# Tuning a minibinder against ribosomal protein L7ae

The target was the RNA-binding 50S ribosomal protein L7ae: MKNNEEKIYSFLGLAMRAGKIVSGDDSTLLELRRGNIKLVIIADDASDNTKKLFKDKSSFRNIPYVNFSTKLQLGLSLGKAPRAVLGIKDQGFSDKIMELINSMNK

The starting binder had 73 residues: MRLSPEEQRATLASFAAYARRYVRVLESGRGREEQRYLRGEIDALIAVIALFQPRWAREYREGIREEEERAAQ

Backbone model:
């Protein structure tokens, strides 16, 4: 359980270094509208407005989204300040992250 | 005080490592002494971060408090 969470944070760091992540509400929304996002990750402690916005925009575009972690921990994984929303721009990274998150739920 | 870009990156990396350990210890319910030690390291690193990224330092302080509040629930 905790092992998969650590793997997710490490993998987010790798994806960030590879240039495959955008973070923050405005940047993520822009890239989502441009069709560049394969997965949206929303912090569990994001505001209700943020959760609704990204859930609605992602659903409209048939882009998967998940609730995961906290703003602090997501930001730490990227070497950034707390981040309520991340966008994953690569299908391979997206698939692996989803696999790890889904295995935590079981 | 002025830190080089390399020193800034190292400080942020150290903060991330200590903060992640701290959150794990909070979630485990482990001993008060380790929490006190890690919180001291975090506070010192945030103080250094404030010298070159005061907005991030404020957000980190807030984030740490939020994690503590969750763990106390």
């Amino acid at each position: 359980m905790k092992n998969n969470e650590e793997k997710i944070y490490s993998f987010l760091g790798l994806a960030m270094r590879a240039g495959k992540i955008v973070s923050g509400d405005d940047s993520t929304l822009l890239e989502l509208r441009r069709g560049n996002i394969k997965l949206v990750i929303i912090a569990d402690d994001a505001s209700d407005n943020t959760k609704k916005l990204f859930k609605d925009k992602s659903s409209f575009r048939n882009i998967p989204y998940v609730n995961f972690s906290t703003k602090l921990q997501l930001g730490l994984s990227l070497g950034k300040a707390p981040r309520a929303v991340l966008g994953i721009k690569d299908q391979g990274f997206s698939d692996k992250i989803m696999e790890l998150i889904n295995s935590m739920n079981k | 005080m002025r830190l080089s870009p390399e020193e800034q990156r190292a400080t942020l990396a150290s903060f991330a490592a200590y903060a992640r350990r701290y959150v794990r210890v909070l979630e485990s319910g482990r001993g008060r002494e380790e929490q006190r030690y890690l919180r001291g390291e975090i506070d010192a690193l945030i103080a250094v971060i404030a010298l070159f990224q005061p907005r991030w330092a404020r957000e980190y302080r807030e984030g740490i408090r939020e994690e503590e509040e969750r763990a106390a629930q």

The site combined a hydrophobic patch (target Tyr9, Leu72 and Leu76), a loop (target Gly79 to Pro82) and polar edges (target Glu6, Asp45 and Thr70). Binder helices 1 and 3 lay against it. All structures and outcomes were computed predictions, not measurements.

Each variant was made from the best design so far, the baseline. Residues belong to the binder unless marked as the target's.

## The target loop and neighboring helix

Variant 1 put valine in place of Ala16, arginine in place of Gln35 and arginine in place of Trp56. Ala16 had touched target Leu76, Trp56 target Lys80 and Ala81, and Gln35 nothing steadily. In the model, binding appeared no better or worse, so the baseline stayed. Arg56 hydrogen-bonded to the target's Gly79 backbone and helix 1 engaged target Gln73, but Arg20 left target Tyr9, perhaps offsetting this.

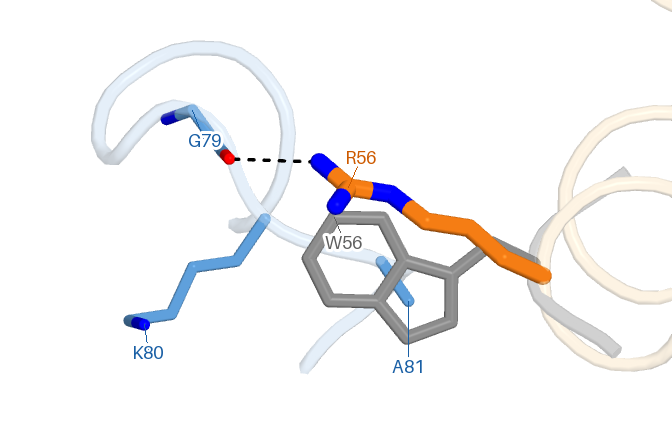
Arginine (orange) in place of Trp56 (gray), with target Gly79, Lys80 and Ala81 (blue). These views use one predicted model apiece and draw its polar contacts as dashes; the text counts only contacts that most of the models share.

Variant 2 put arginine in place of noncontacting Ala13, isoleucine in place of Val23 and glutamine in place of Glu27. The latter two had grazed target Gln73, and Val23 also target Leu72. Predicted engagement improved, making this the baseline. Only Ile23 gained contacts, its extra carbon plausibly filling space against target Leu72 and Gln73, though its contribution was not isolated.

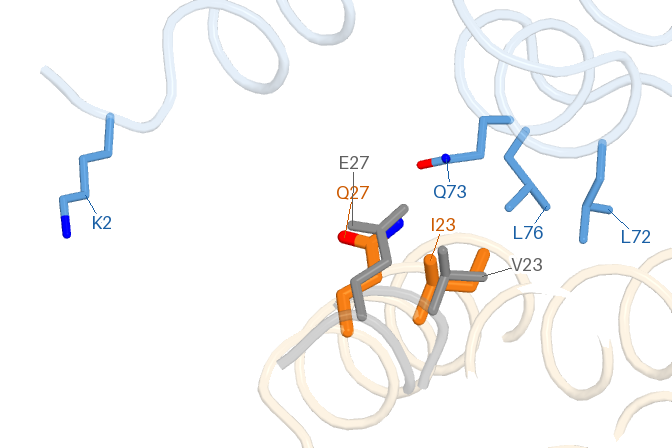
Isoleucine for Val23 and glutamine for Glu27, with target Leu72, Gln73 and Leu76.

Variant 3 put arginine in place of Trp56, glutamine in place of Glu59 and glycine in place of Glu66. The first two had rested on the target loop, and Glu66 near target Asp45. The computed call was a gain, and all three were carried forward. Arg56 again bonded to target Gly79, and removing Glu66 may have eased repulsion between like charges.

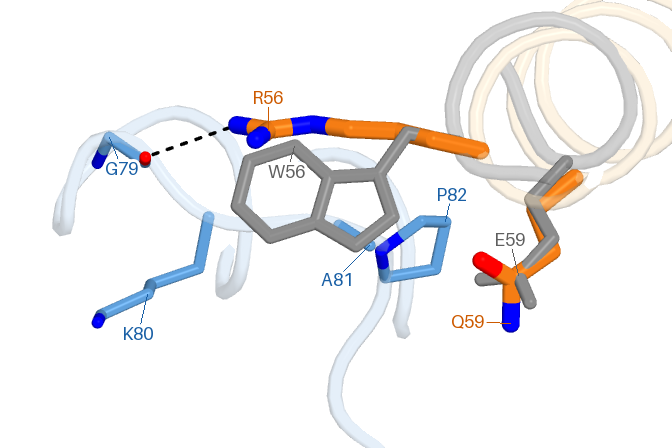
Arginine for Trp56 and glutamine for Glu59, with target Gly79 through Pro82.

## Around target Thr70 and Leu72

Variant 4 put asparagine in place of Ile23, histidine in place of Glu67 and lysine in place of Arg70. Ile23 had touched target Gln73, and the others target Thr70, Glu67 through a hydrogen bond. The modelled complex seemed far more loosely bound. No reliable arrangement emerged to show why.

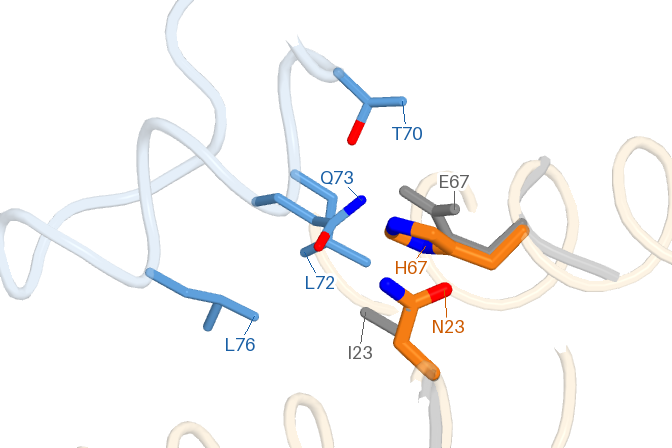
Histidine for Glu67 and asparagine for Ile23, overlaid on the earlier pose beside target Thr70 and Gln73.

Variant 5 put asparagine in place of both Arg24 and Gln27, and tryptophan in place of Tyr60. Arg24 had formed a salt bridge with target Glu6, Gln27 had grazed target Gln73, and Tyr60 had spanned the target's Leu72 and loop. This was one to drop, predicted to bind far worse. Its placement was uncertain, leaving the missing charge and bulkier ring as suspects.

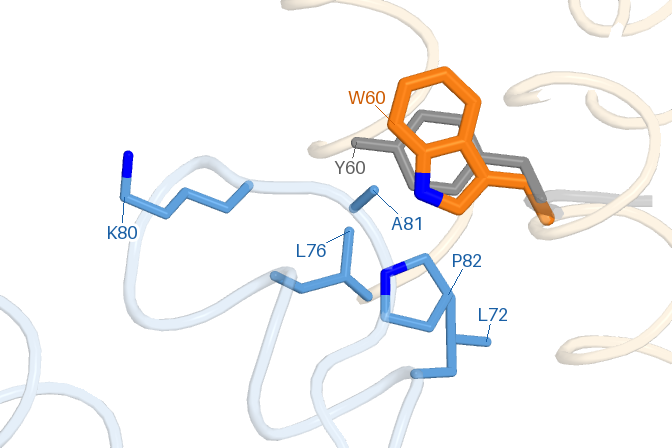
Tryptophan for Tyr60, with target Leu72, Leu76 and Lys80 through Pro82.

Variant 6 put alanine in place of noncontacting Ser14, valine in place of Ile23 (on target Gln73) and aspartate in place of Glu67 (on target Thr70). In the model, binding appeared much worse. Asp67 hydrogen-bonded to target Thr70 and Gln73, but Arg56 and Tyr60 lost their bonds to the target loop. The shorter side chains may have shifted the binder.

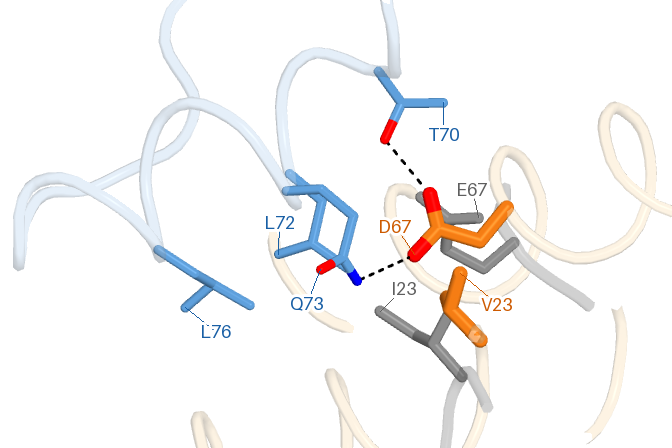
Aspartate for Glu67 and valine for Ile23, with target Thr70, Leu72 and Gln73.

Variant 7 put serine in place of Phe15, lysine in place of Ala16 and arginine in place of Glu67, the partner of target Thr70. Phe15 had leaned on target Leu76, which Ala16 grazed. Predicted engagement fell sharply, without a dependable pose. Polar groups beside a leucine, or the charge reversal, could have been responsible.

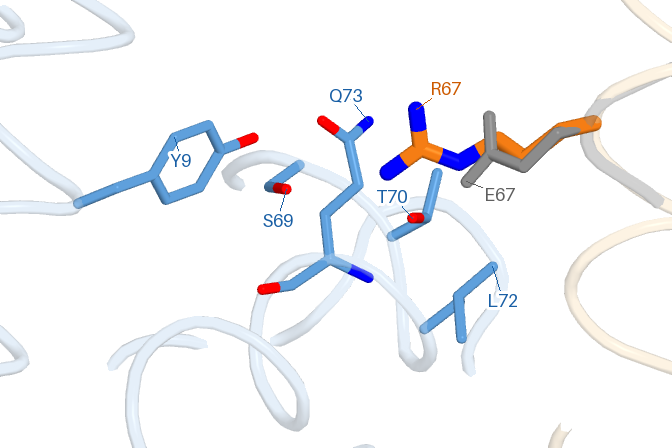
Arginine for Glu67, overlaid on the earlier pose beside target Thr70, Leu72 and Gln73.

## The binder's periphery and the hydrophobic patch

Variant 8 put lysine in place of Arg30 and glutamate in place of Arg55, neither a steady contact. The computed call was no real change, and neither was kept. Both replacements also stayed clear of the target, probably explaining the tolerance.

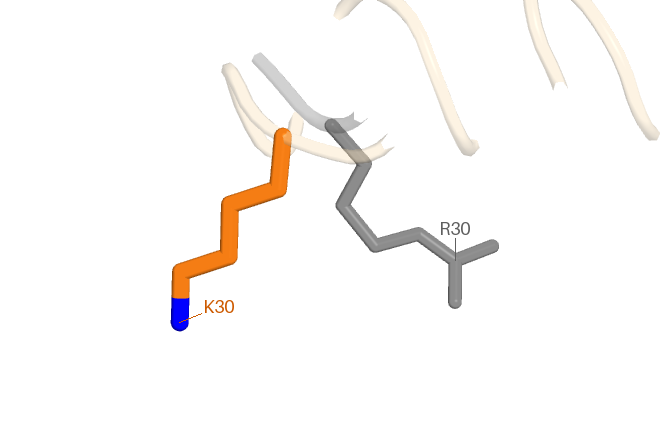
Lysine for Arg30, with no target residue close enough to draw.

Variant 9 put glutamine in place of noncontacting Glu7 and methionine in place of Arg20, which by then touched target Leu76. The modelled complex seemed more tightly bound and became the baseline. Met20 nestled against target Tyr9, Gln73 and Leu76, while Arg24 added packing against target Glu6. A flexible, uncharged chain likely suited this largely greasy surface.

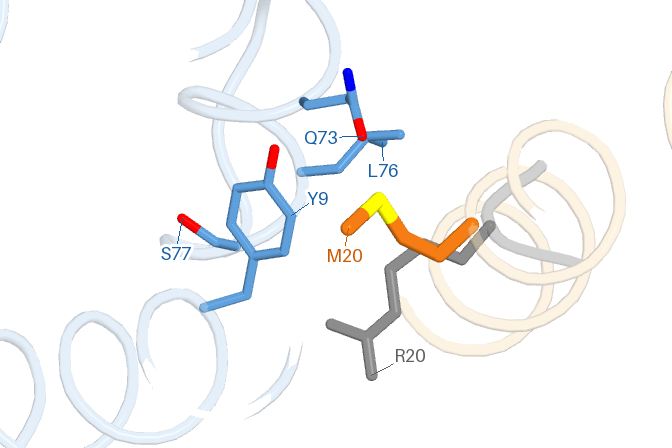
Methionine for Arg20, with target Tyr9, Gln73, Leu76 and Ser77.

Variant 10 put arginine in place of both Ile23 and Glu67, and isoleucine in place of Arg70. Ile23 had covered target Leu72 and Gln73, and the others target Thr70. It was dropped, with far weaker predicted binding and no trustworthy pose. Long, charged chains may have fitted poorly around target Leu72.

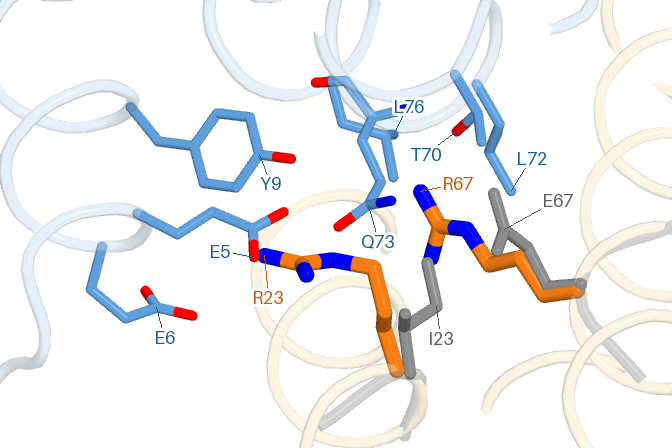
Arginines for Ile23 and Glu67, overlaid on the earlier pose beside target Thr70, Leu72 and Gln73.

Variant 11 put asparagine in place of Arg2, leucine in place of Phe15 and arginine in place of Glu41. Only Phe15 had held a contact, with target Leu76. In the model, binding appeared better, and all three were kept. None of the new residues touched the target steadily, so contacts did not explain the gain.

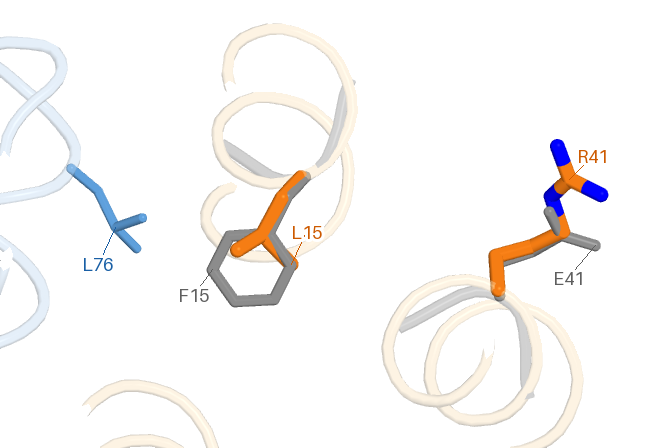
Leucine for Phe15 and arginine for Glu41, with target Leu76.

## Along binder helices 1 and 3

Variant 12 put leucine in place of Gln27 (grazing target Glu5 and Gln73), valine in place of Ile64 (on target Leu72) and tyrosine in place of Arg70 (on target Thr70). Predicted engagement was greatly reduced. Leu27 and Tyr70 found no stable partners and Val64 scarcely reached target Leu72, suggesting that lost packing mattered.

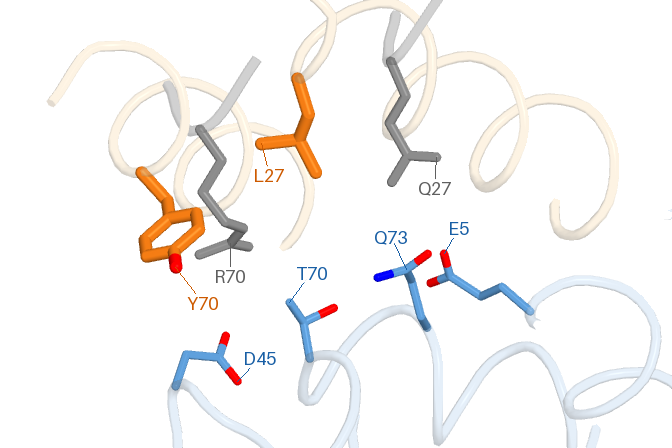
Tyrosine for Arg70 and leucine for Gln27, with target Glu5, Asp45, Thr70 and Gln73.

Variant 13 put isoleucine in place of Met20 (on the hydrophobic patch), tyrosine in place of Gln27 (grazing target Glu5 and Gln73) and valine in place of Gln59 (on target Pro82). The computed call was a large loss. Val59 kept its contact, but Tyr27 had none, Ile20 held only target Tyr9, and Tyr60 lost much of its packing. Branched isoleucine perhaps lacked methionine's reach.

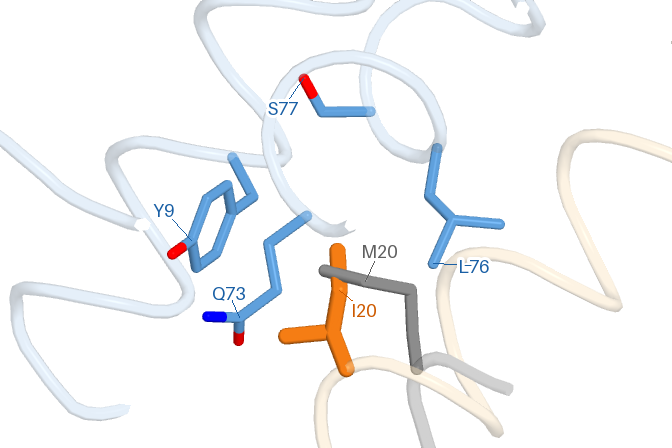
Isoleucine for Met20, with target Tyr9, Gln73 and Leu76.

Variant 14 put methionine in place of both Ile23 and Arg70, and aspartate in place of Glu67. Ile23 had touched target Leu72 and Gln73, and the others target Thr70. The modelled complex seemed far looser. Met70 reached target Asp45, but Met23 disengaged, Asp67 made no hydrogen bond, and Met20 left target Gln73 and Leu76. Hydrophobicity alone was perhaps insufficient at position 23.

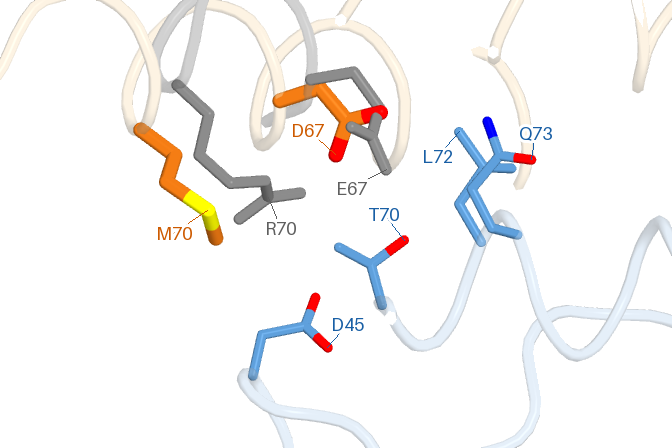
Aspartate for Glu67 and methionine for Arg70, with target Asp45 and Thr70.

## Polar contacts and the target loop

Variant 15 put alanine in place of Arg24, lysine in place of Arg56 and glutamine in place of Glu67. These had bonded to target Glu6, Gly79 and Thr70, respectively. It was dropped, predicted to bind far worse. Gln67 preserved its hydrogen bond, but the salt bridge and the bond to target Gly79 vanished, plausibly causing the loss.

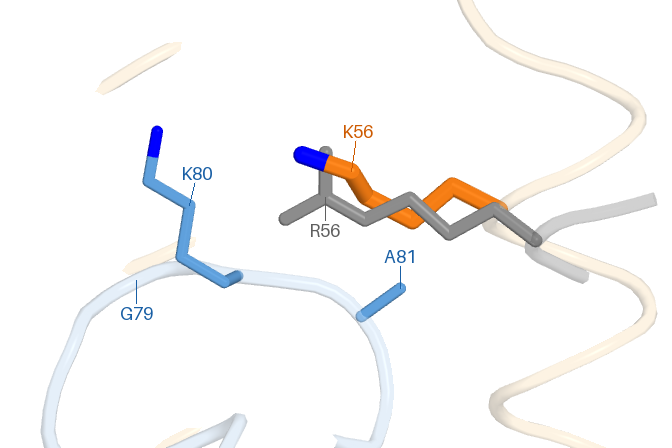
Lysine for Arg56, with target Gly79, Lys80 and Ala81.

Variant 16 put lysine in place of Arg30 and glutamate in place of both Gln35 and Gln59. Only Gln59 had touched the target, at its Pro82. In the model, binding appeared about the same, and the baseline stayed. Glu59 kept that contact, suggesting that charge mattered little there.

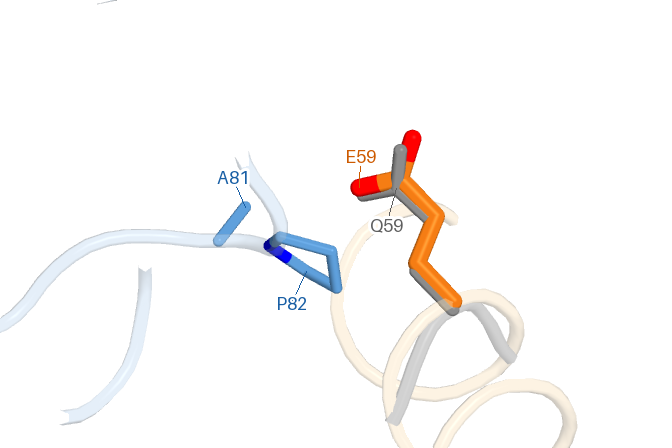
Glutamate for Gln59, with target Ala81 and Pro82.

Variant 17 put asparagine in place of Gln27 (grazing target Glu5 and Gln73) and leucine in place of Tyr60. Tyr60 had covered target Leu72, Leu76, Ala81 and Pro82 and hydrogen-bonded to the target's Lys80 backbone. Predicted engagement fell steeply. Asn27 made no lasting contact, and Leu60 only brushed the two target leucines, probably missing tyrosine's ring and hydroxyl.

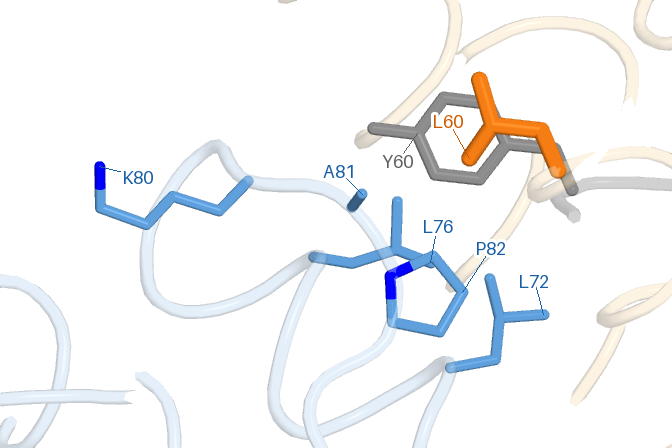
Leucine for Tyr60, with target Leu72, Leu76 and Lys80 through Pro82.

## The whole interface

The best design was variant 11, predicted to bind far better than the start, with a confidently modelled interface. It also carried the mutations of variants 2, 3 and 9.

Its sequence: MNLSPEQQRATLRSLAAYAMRYIRVLQSGRGREEQRYLRGRIDALIAVIALFQPRRARQYREGIRGEEERAAQ

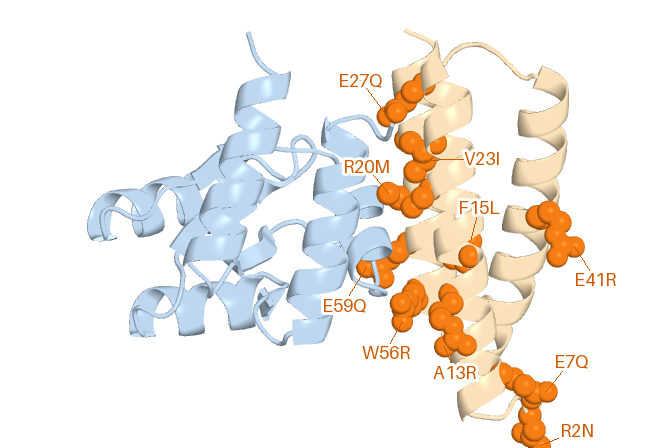
The final complex, target pale blue and binder pale orange, with changed side chains as orange spheres.

Mutations always came in groups, so individual preferences remain inferences. Over target Tyr9, Leu72, Gln73 and Leu76, the predictions favored well-fitted nonpolar side chains: flexible methionine at 20 and isoleucine at 23 and 64, with Ala19 alongside. At the target loop, they favored Tyr60 and Arg56, which combined packing with hydrogen bonds to the backbone, while position 59 accepted glutamine or glutamate.

At the edges, they favored Arg24 opposite target Glu6, Glu67 and Arg70 against target Thr70, and possibly no acid at 66 near target Asp45. They disfavored variants that resized Tyr60, reshaped Ile23 or made it polar, shortened Glu67 or reversed its charge, or gave up the interface arginines at 24, 56 and 70.